Target, the cell division protein FtsK/SpoIIIE from Actinomycetota (possibly one domain of it): MSLLEFWPDYGPGPLLTEDGKPADLQSLGLSGELVEELECWNGQYAEEKIPVDGNGDSAWLGEGRSLLLRTRDALACDVEVVVTEPWWGEDPT

Starting binder, an 87-residue miniprotein: MSEEEVRRIVEEFIEELRRSVAEYRRLKEEVAGDEELSEALREEIQSTIKEYLKRLVELKILMREYLPPKEAKDYIREIHSLLIAMQ

Predicted starting complex, target first:
């Protein structure tokens, strides 16, 4: 059982290992297209995107929620993805 | 720059945020019932949050370079919580 955290921020992401390092997305079996989408979306991160300054960017947040679900569908069943922040539609761990 | 210097800088920033949260909570109670003053305070708080967010970008660079990743994550979560509480 492997655990990844979904936590977009500045720098590599949005998927991190439990010790806070970027996950090796290619080794996880994700398609090159999905990897590129995750990295491009994460590269748009700015502090104004998350709802600490008003409501954030609803389009970017919606894309993130969709990418989270698509990533879970693409990962092996023994790889679990948890969220770290409440705005991803789930209780953070 | 050292891990301990970065930790001190981040903790001082957090203490500054805690003081701002407490001050704005008091001011919100003081102006409660006055629509014009409440609106002006809301605008001031939004401006202050934007200034803190600009400083946070620089702090995240330092934390990523010098702090263990789990420690940096804990600081960032606390900072975001304080910014939300300021509103």
């Amino acid at each position: 059982m492997s655990l990844l955290e979904f936590w977009p921020d500045y720098g590599p992401g949005p998927l991190l290992t439990e010790d806070g390092k970027p996950a090796d997305l290619q080794s996880l079996g994700l398609s090159g297209e999905l990897v590129e989408e995750l990295e491009c979306w994460n590269g748009q991160y700015a502090e104004e995107k998350i709802p600490v300054d008003g409501n954030g960017d609803s389009a970017w947040l919606g894309e993130g929620r969709s990418l989270l679900l698509r990533t879970r569908d693409a990962l092996a069943c023994d790889v679990e993805v948890v969220v770290t922040e409440p705005w991803w539609g789930e209780d953070p761990t | 720059m050292s891990e301990e210097e970065v930790r001190r800088i981040v903790e001082e920033f957090i203490e500054e945020l805690r003081r701002s949260v407490a001050e704005y909570r008091r001011l919100k109670e003081e102006v409660a019932g006055d629509e014009e003053l409440s609106e002006a305070l809301r605008e001031e708080i939004q401006s202050t949050i934007k200034e803190y967010l600009k400083r946070l970008v620089e702090l995240k660079i330092l934390m990523r370079e010098y702090l263990p990743p789990k420690e940096a994550k804990d600081y960032i979560r606390e900072i975001h919580s304080l910014l939300i509480a300021m509103q």

The binder's second and third helices face a site made mostly of target loops. It includes aromatic residues (Trp7, Tyr10, Tyr45, Trp87), aliphatic ones (Ile50, Val52) and many acids (Glu5, Asp9, Glu47, Asp53, Glu85). All structures and binding effects here are a model's predictions, presumably reasonable but never measured. The starting binder is the first lead.

## Variant 1

What does K60N+H80N, one mutation in each facing helix, do?

Prediction: A large loss. Binder Lys60 forms salt bridges with target Asp9 and Glu47 and hydrogen-bonds to Tyr45, while binder His80 rests against target Ile50 and Val52. Short, neutral asparagines probably replace neither role, and the variant has no reliable placement.

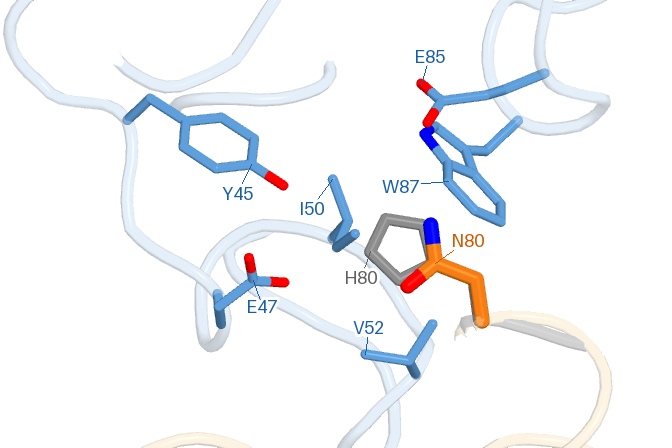
H80N near target Ile50 and Val52, with the old side chain gray, the new one orange and target residues blue. Only one of the repeated predictions is pictured each time, with dashes for its possible hydrogen bonds; only those that persist from model to model count as bonds in the text.

## Variant 2

How does K60Y+R64Q in helix 2 fare?

Prediction: It is computed to be unfavorable, with an uncertain binding mode. Tyrosine lacks the charge that pairs binder Lys60 with the target's acids, and glutamine may miss binder Arg64's hydrogen bond to the target Tyr10 backbone.

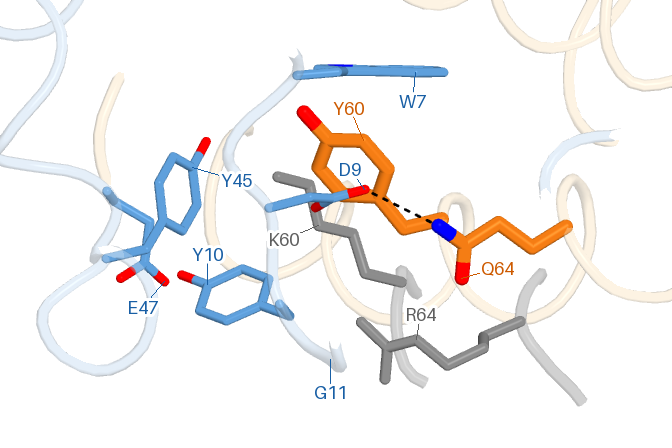
K60Y+R64Q with target Asp9, Tyr10 and Glu47.

## Variant 3

What follows from R64Q+R77N+I84Q?

Prediction: A loss, with no dependable docking. Binder Arg64 and Arg77 hydrogen-bond to the backbone of target Tyr10 and Thr84, respectively, and binder Ile84 meets target Val52. Losing two positive charges or making a hydrophobic contact polar could each be responsible.

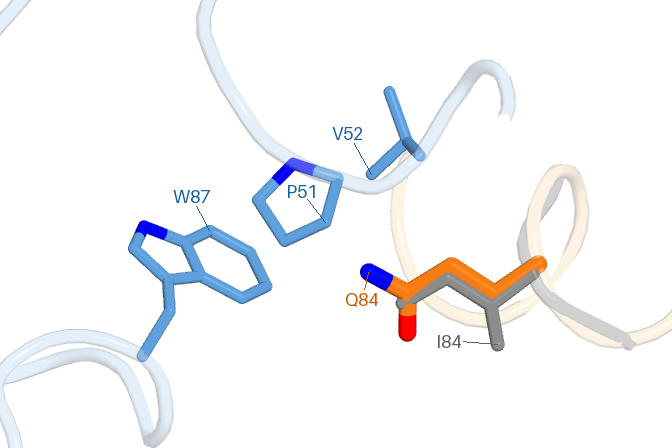
I84Q with target Pro51, Val52 and Trp87.

## Variant 4

What is the effect of K50L+L56D in helix 2?

Prediction: The pair is computed to be unfavorable, and its position is unresolved. Binder Lys50 only grazes target Asp53, while binder Leu56 lies against target Glu47. Aspartate there would put like charges together, a plausible but unisolated cause.

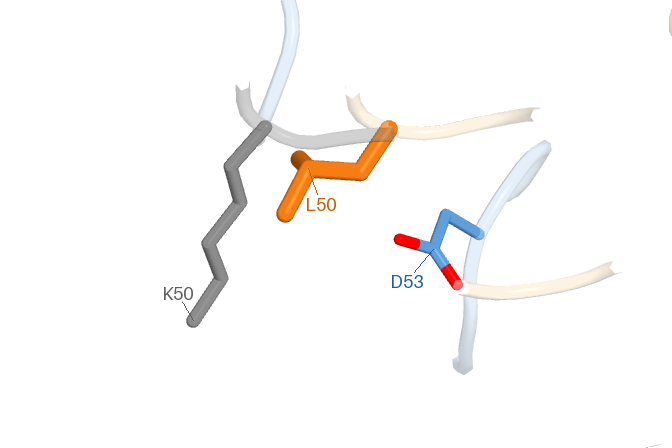
K50L beside target Asp53.

## Variant 5

What does I76M do in helix 3?

Prediction: A loss. Binder Ile76 sits against target Trp7. Methionine is also hydrophobic, but longer, unbranched and more flexible, so it may fit the ring less well. The modelled complex is too uncertain to confirm this.

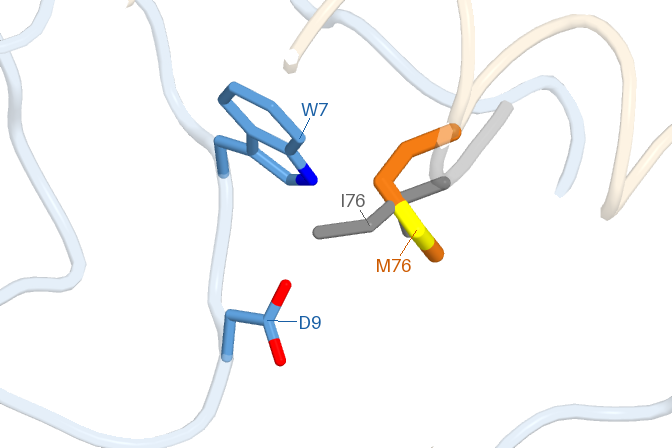
I76M with target Trp7 and Asp9.

## Variant 6

How does K60Y+K73V+R77H compare with the current lead?

Prediction: The predicted loss is large, and no trustworthy arrangement emerges. Besides binder Lys60 and Arg77, this removes Lys73, which pairs with target Glu5 and lies along Trp7. Giving up three positive charges probably suits this acidic surface poorly.

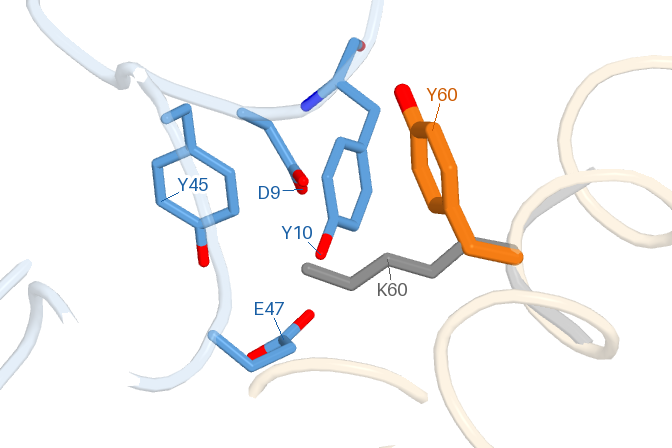
K60Y with target Asp9, Tyr10, Tyr45 and Glu47.

## Variant 7

What comes of K60I+R64V?

Prediction: It is computed to be strongly unfavorable, again without a settled binding mode. These hydrophobic side chains cannot make the salt bridges of binder Lys60 or the hydrogen bond of Arg64. Every Lys60 replacement so far accompanies a predicted loss, though always alongside other mutations.

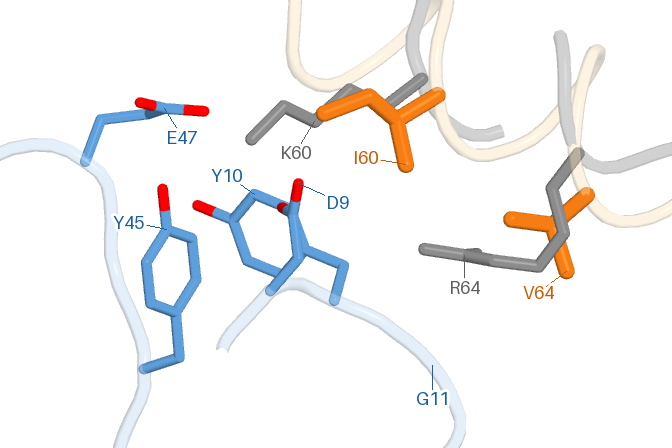
K60I+R64V with target Asp9, Tyr10 and Glu47.

## Variant 8

What happens with R64Q+P69E?

Prediction: A loss, with the docking in doubt. Binder Pro69, early in helix 3, touches target Gly20. Glutamate there might be repelled by nearby target Glu18 and Asp19, but its effect cannot be separated from that of R64Q.

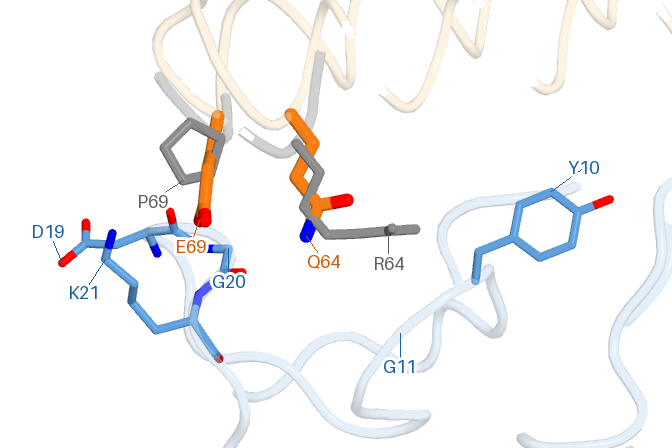
R64Q+P69E with target Tyr10, Asp19 and Gly20.

## Variant 9

What does P69A+R77A do in helix 3?

Prediction: Essentially no change. Binder Ala69 keeps the contact with target Gly20, while Ala77 gives up arginine's hold on target Thr84. Neither original side chain appears essential, and the lead stays.

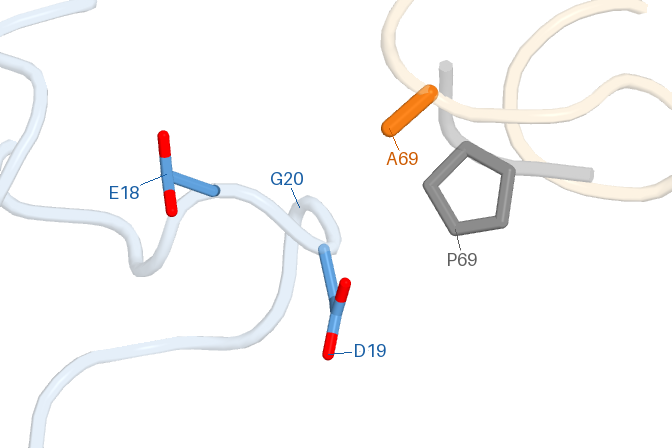
P69A with target Glu18, Asp19 and Gly20.

## Variant 10

How does V57I in helix 2 fare?

Prediction: It is computed to be about neutral and is not kept. Binder Ile57 leans on target Tyr10 as valine does, so the extra carbon seems to add little.

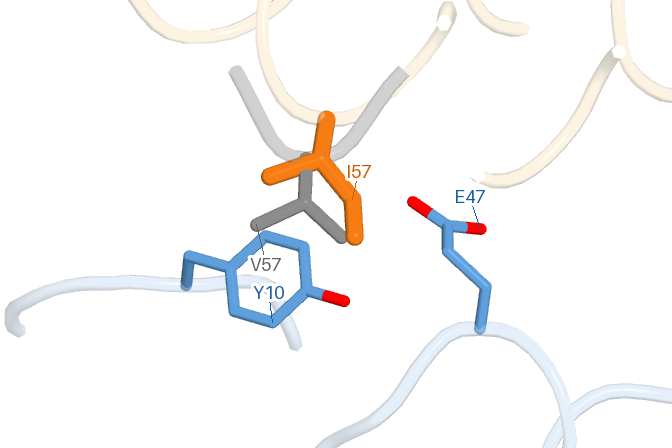
V57I with target Tyr10 and Glu47.

## Variant 11

What is the effect of R64A?

Prediction: No appreciable difference, so the lead stands. The hydrogen bond to the target Tyr10 backbone disappears, while binder Ile84 picks up target Trp87. That bond looks dispensable, so its removal alone is unlikely to explain the earlier predicted losses.

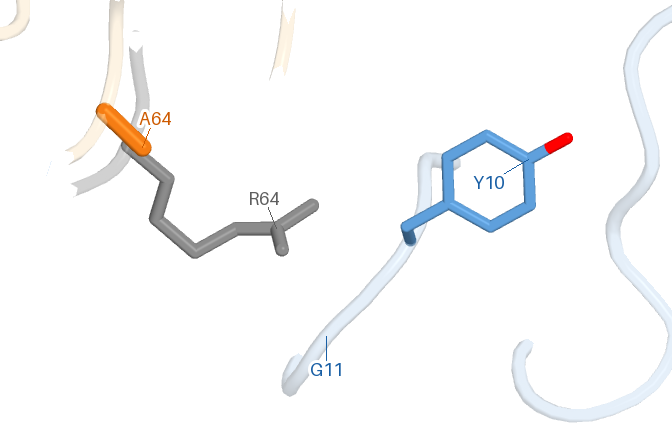
R64A with target Tyr10 and Gly11.

## Variant 12

What follows from I61F+Q87N, in helix 2 and at the binder's C-terminus?

Prediction: A gain, making this the current lead. Binder Ile61 has no steady target contact, whereas Phe61 reaches target Tyr10. Binder Asn87 keeps glutamine's hydrogen bond to the target Val52 backbone. The new aromatic packing is the likelier cause, though neither mutation is tested alone.

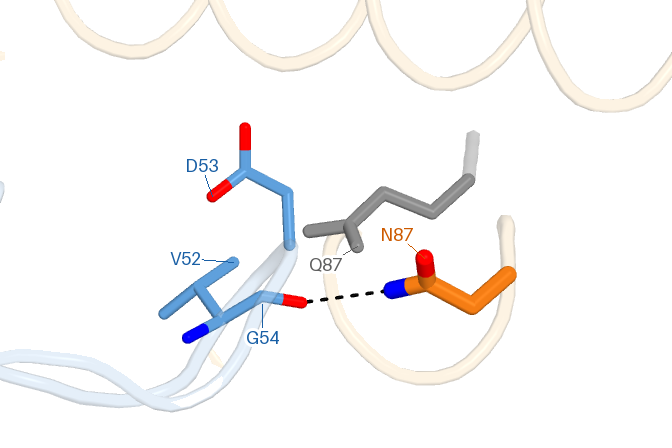
Q87N with target Val52, Asp53 and Gly54.

## Variant 13

What does S38R+H80R do to the current lead?

Prediction: Little changes overall, and neither mutation is kept. Binder position 38 stays off the interface. Binder Arg80 retains histidine's contact with target Ile50, adding salt bridges to Asp9 and Glu85 and a hydrogen bond to Tyr45. The contacts do not explain why this brings no predicted gain.

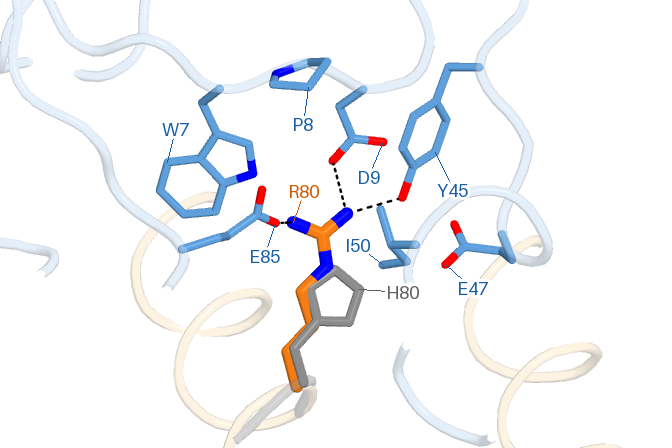
H80R with target Asp9, Tyr45, Ile50 and Glu85.

## Variant 14

How does L53I in helix 2 fare?

Prediction: It is computed to be favorable and joins the lead. Binder Leu53 only brushes target Glu47 and Asp53 in the preceding lead, while isoleucine settles against both. Binder Leu56 and His80 also gain contacts with target Glu47. Branching nearer the backbone may seat the helix better.

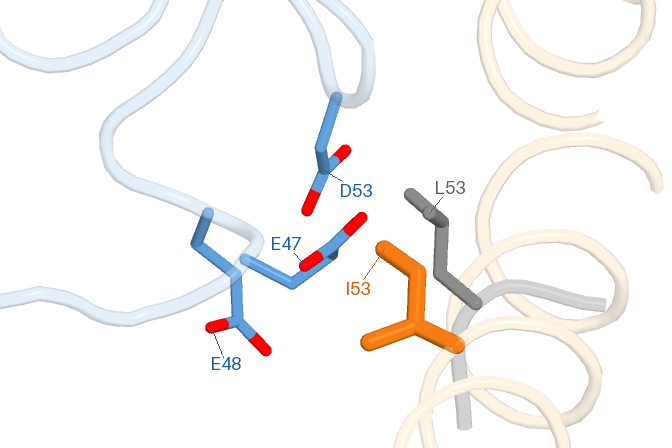
L53I with target Glu47, Glu48 and Asp53.

## Variant 15

What comes of K73E+L83P in helix 3?

Prediction: A loss, and the binder docks differently. Binder Glu73 loses lysine's contacts with target Glu5 and Trp7, and Pro83 loses leucine's contact with target Val52. Charge repulsion and proline's tendency to break helices are both plausible causes.

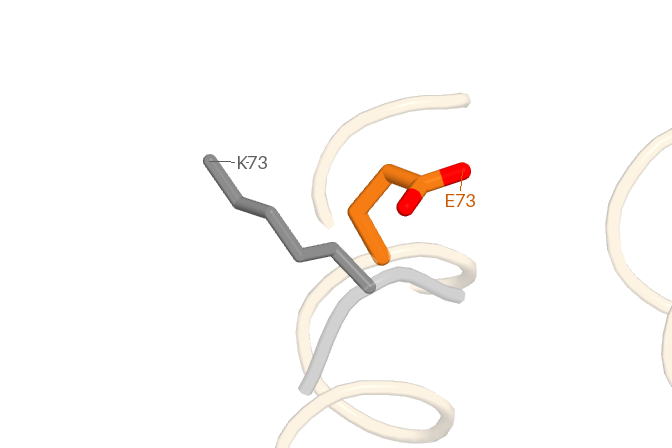
Close-up of K73E on the binder.

## Variant 16

What happens with I76T+H80R+I84L, all in helix 3?

Prediction: A gain, and all three carry forward. Binder Thr76, branched like isoleucine, stays against target Trp7, and binder Leu84 stays against target Val52 and Trp87. Arg80 turns histidine's hydrogen bonds with target Glu47 and Glu85 into salt bridges and adds a hydrogen bond to Tyr45. Binder Lys70 gains a backbone hydrogen bond with target Asp19, while Arg64 and Arg77 lose theirs to the target.

Arginine suits this acidic pocket, but H80R is part of neutral variant 13 too, so any benefit may depend on the surrounding mutations.

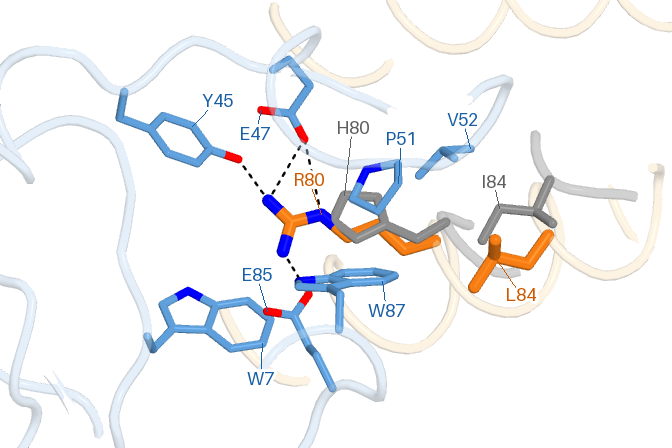
H80R+I84L with target Tyr45, Glu47, Val52, Glu85 and Trp87.

## Variant 17

What does I49T+R64Y do in helix 2?

Prediction: The pair is computed to be favorable and is kept. Binder Arg64 by now hardly reaches target Tyr10 and Gly11, whereas Tyr64 lies against target Asp9 and hydrogen-bonds to it. Binder Thr49 loosens isoleucine's contact with target Asp53, and binder Asn87 trades its bond to target Val52 for contact with Asp53. Tyrosine's ring and hydroxyl plausibly supply the gain, although it is not isolated.

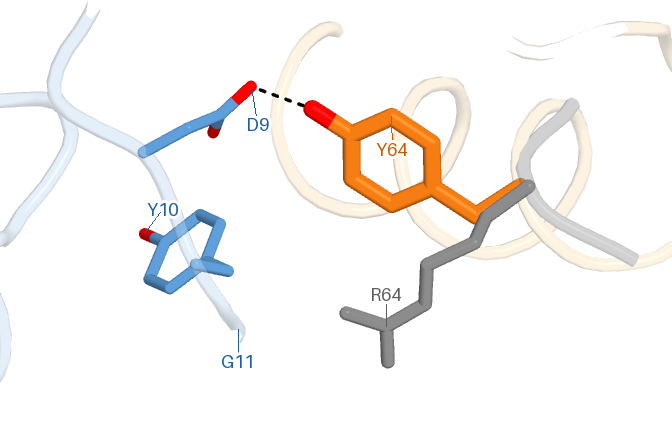
R64Y with target Asp9, Tyr10 and Gly11.

## What the target asks of a binder

The best design carries I49T+L53I+I61F+R64Y+I76T+H80R+I84L+Q87N, a large predicted gain over the start, with a confidently modelled interface.

Final binder: MSEEEVRRIVEEFIEELRRSVAEYRRLKEEVAGDEELSEALREEIQSTTKEYIKRLVELKFLMYEYLPPKEAKDYTREIRSLLLAMN

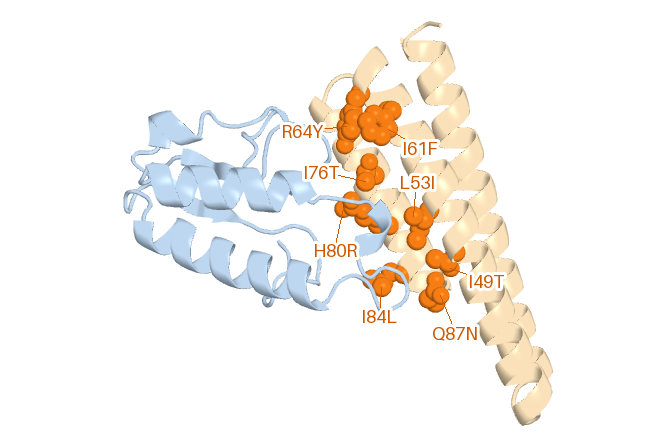
The final complex, with the target pale blue, the binder pale orange and side chains that differ from the start as orange spheres.

The predictions favor long, positive side chains facing the target's acids. Binder Lys60 pairs with target Asp9 and Glu47, binder Lys73 with target Glu5, and binder Arg80 with target Glu47 and Glu85. Binder Arg77 also reaches target Glu5 in the final design, though alanine is tolerated there earlier.

Around these charges, they favor close packing. Binder Ile53, the only gain traced to a single mutation, joins Leu56 against target Glu47. Binder Val57 and Phe61 cover target Tyr10, and binder Tyr64 offers a ring and a hydrogen bond to target Asp9. A compact, branched residue at binder position 76 suits target Trp7, and leucines at binder positions 83 and 84 suit target Val52.

The predictions disfavor methionine at binder position 76. They also argue against replacing binder Lys60, introducing acids at positions 56, 69 or 73, or placing proline at 83 or glutamine at 84, though this evidence comes only from combined mutations.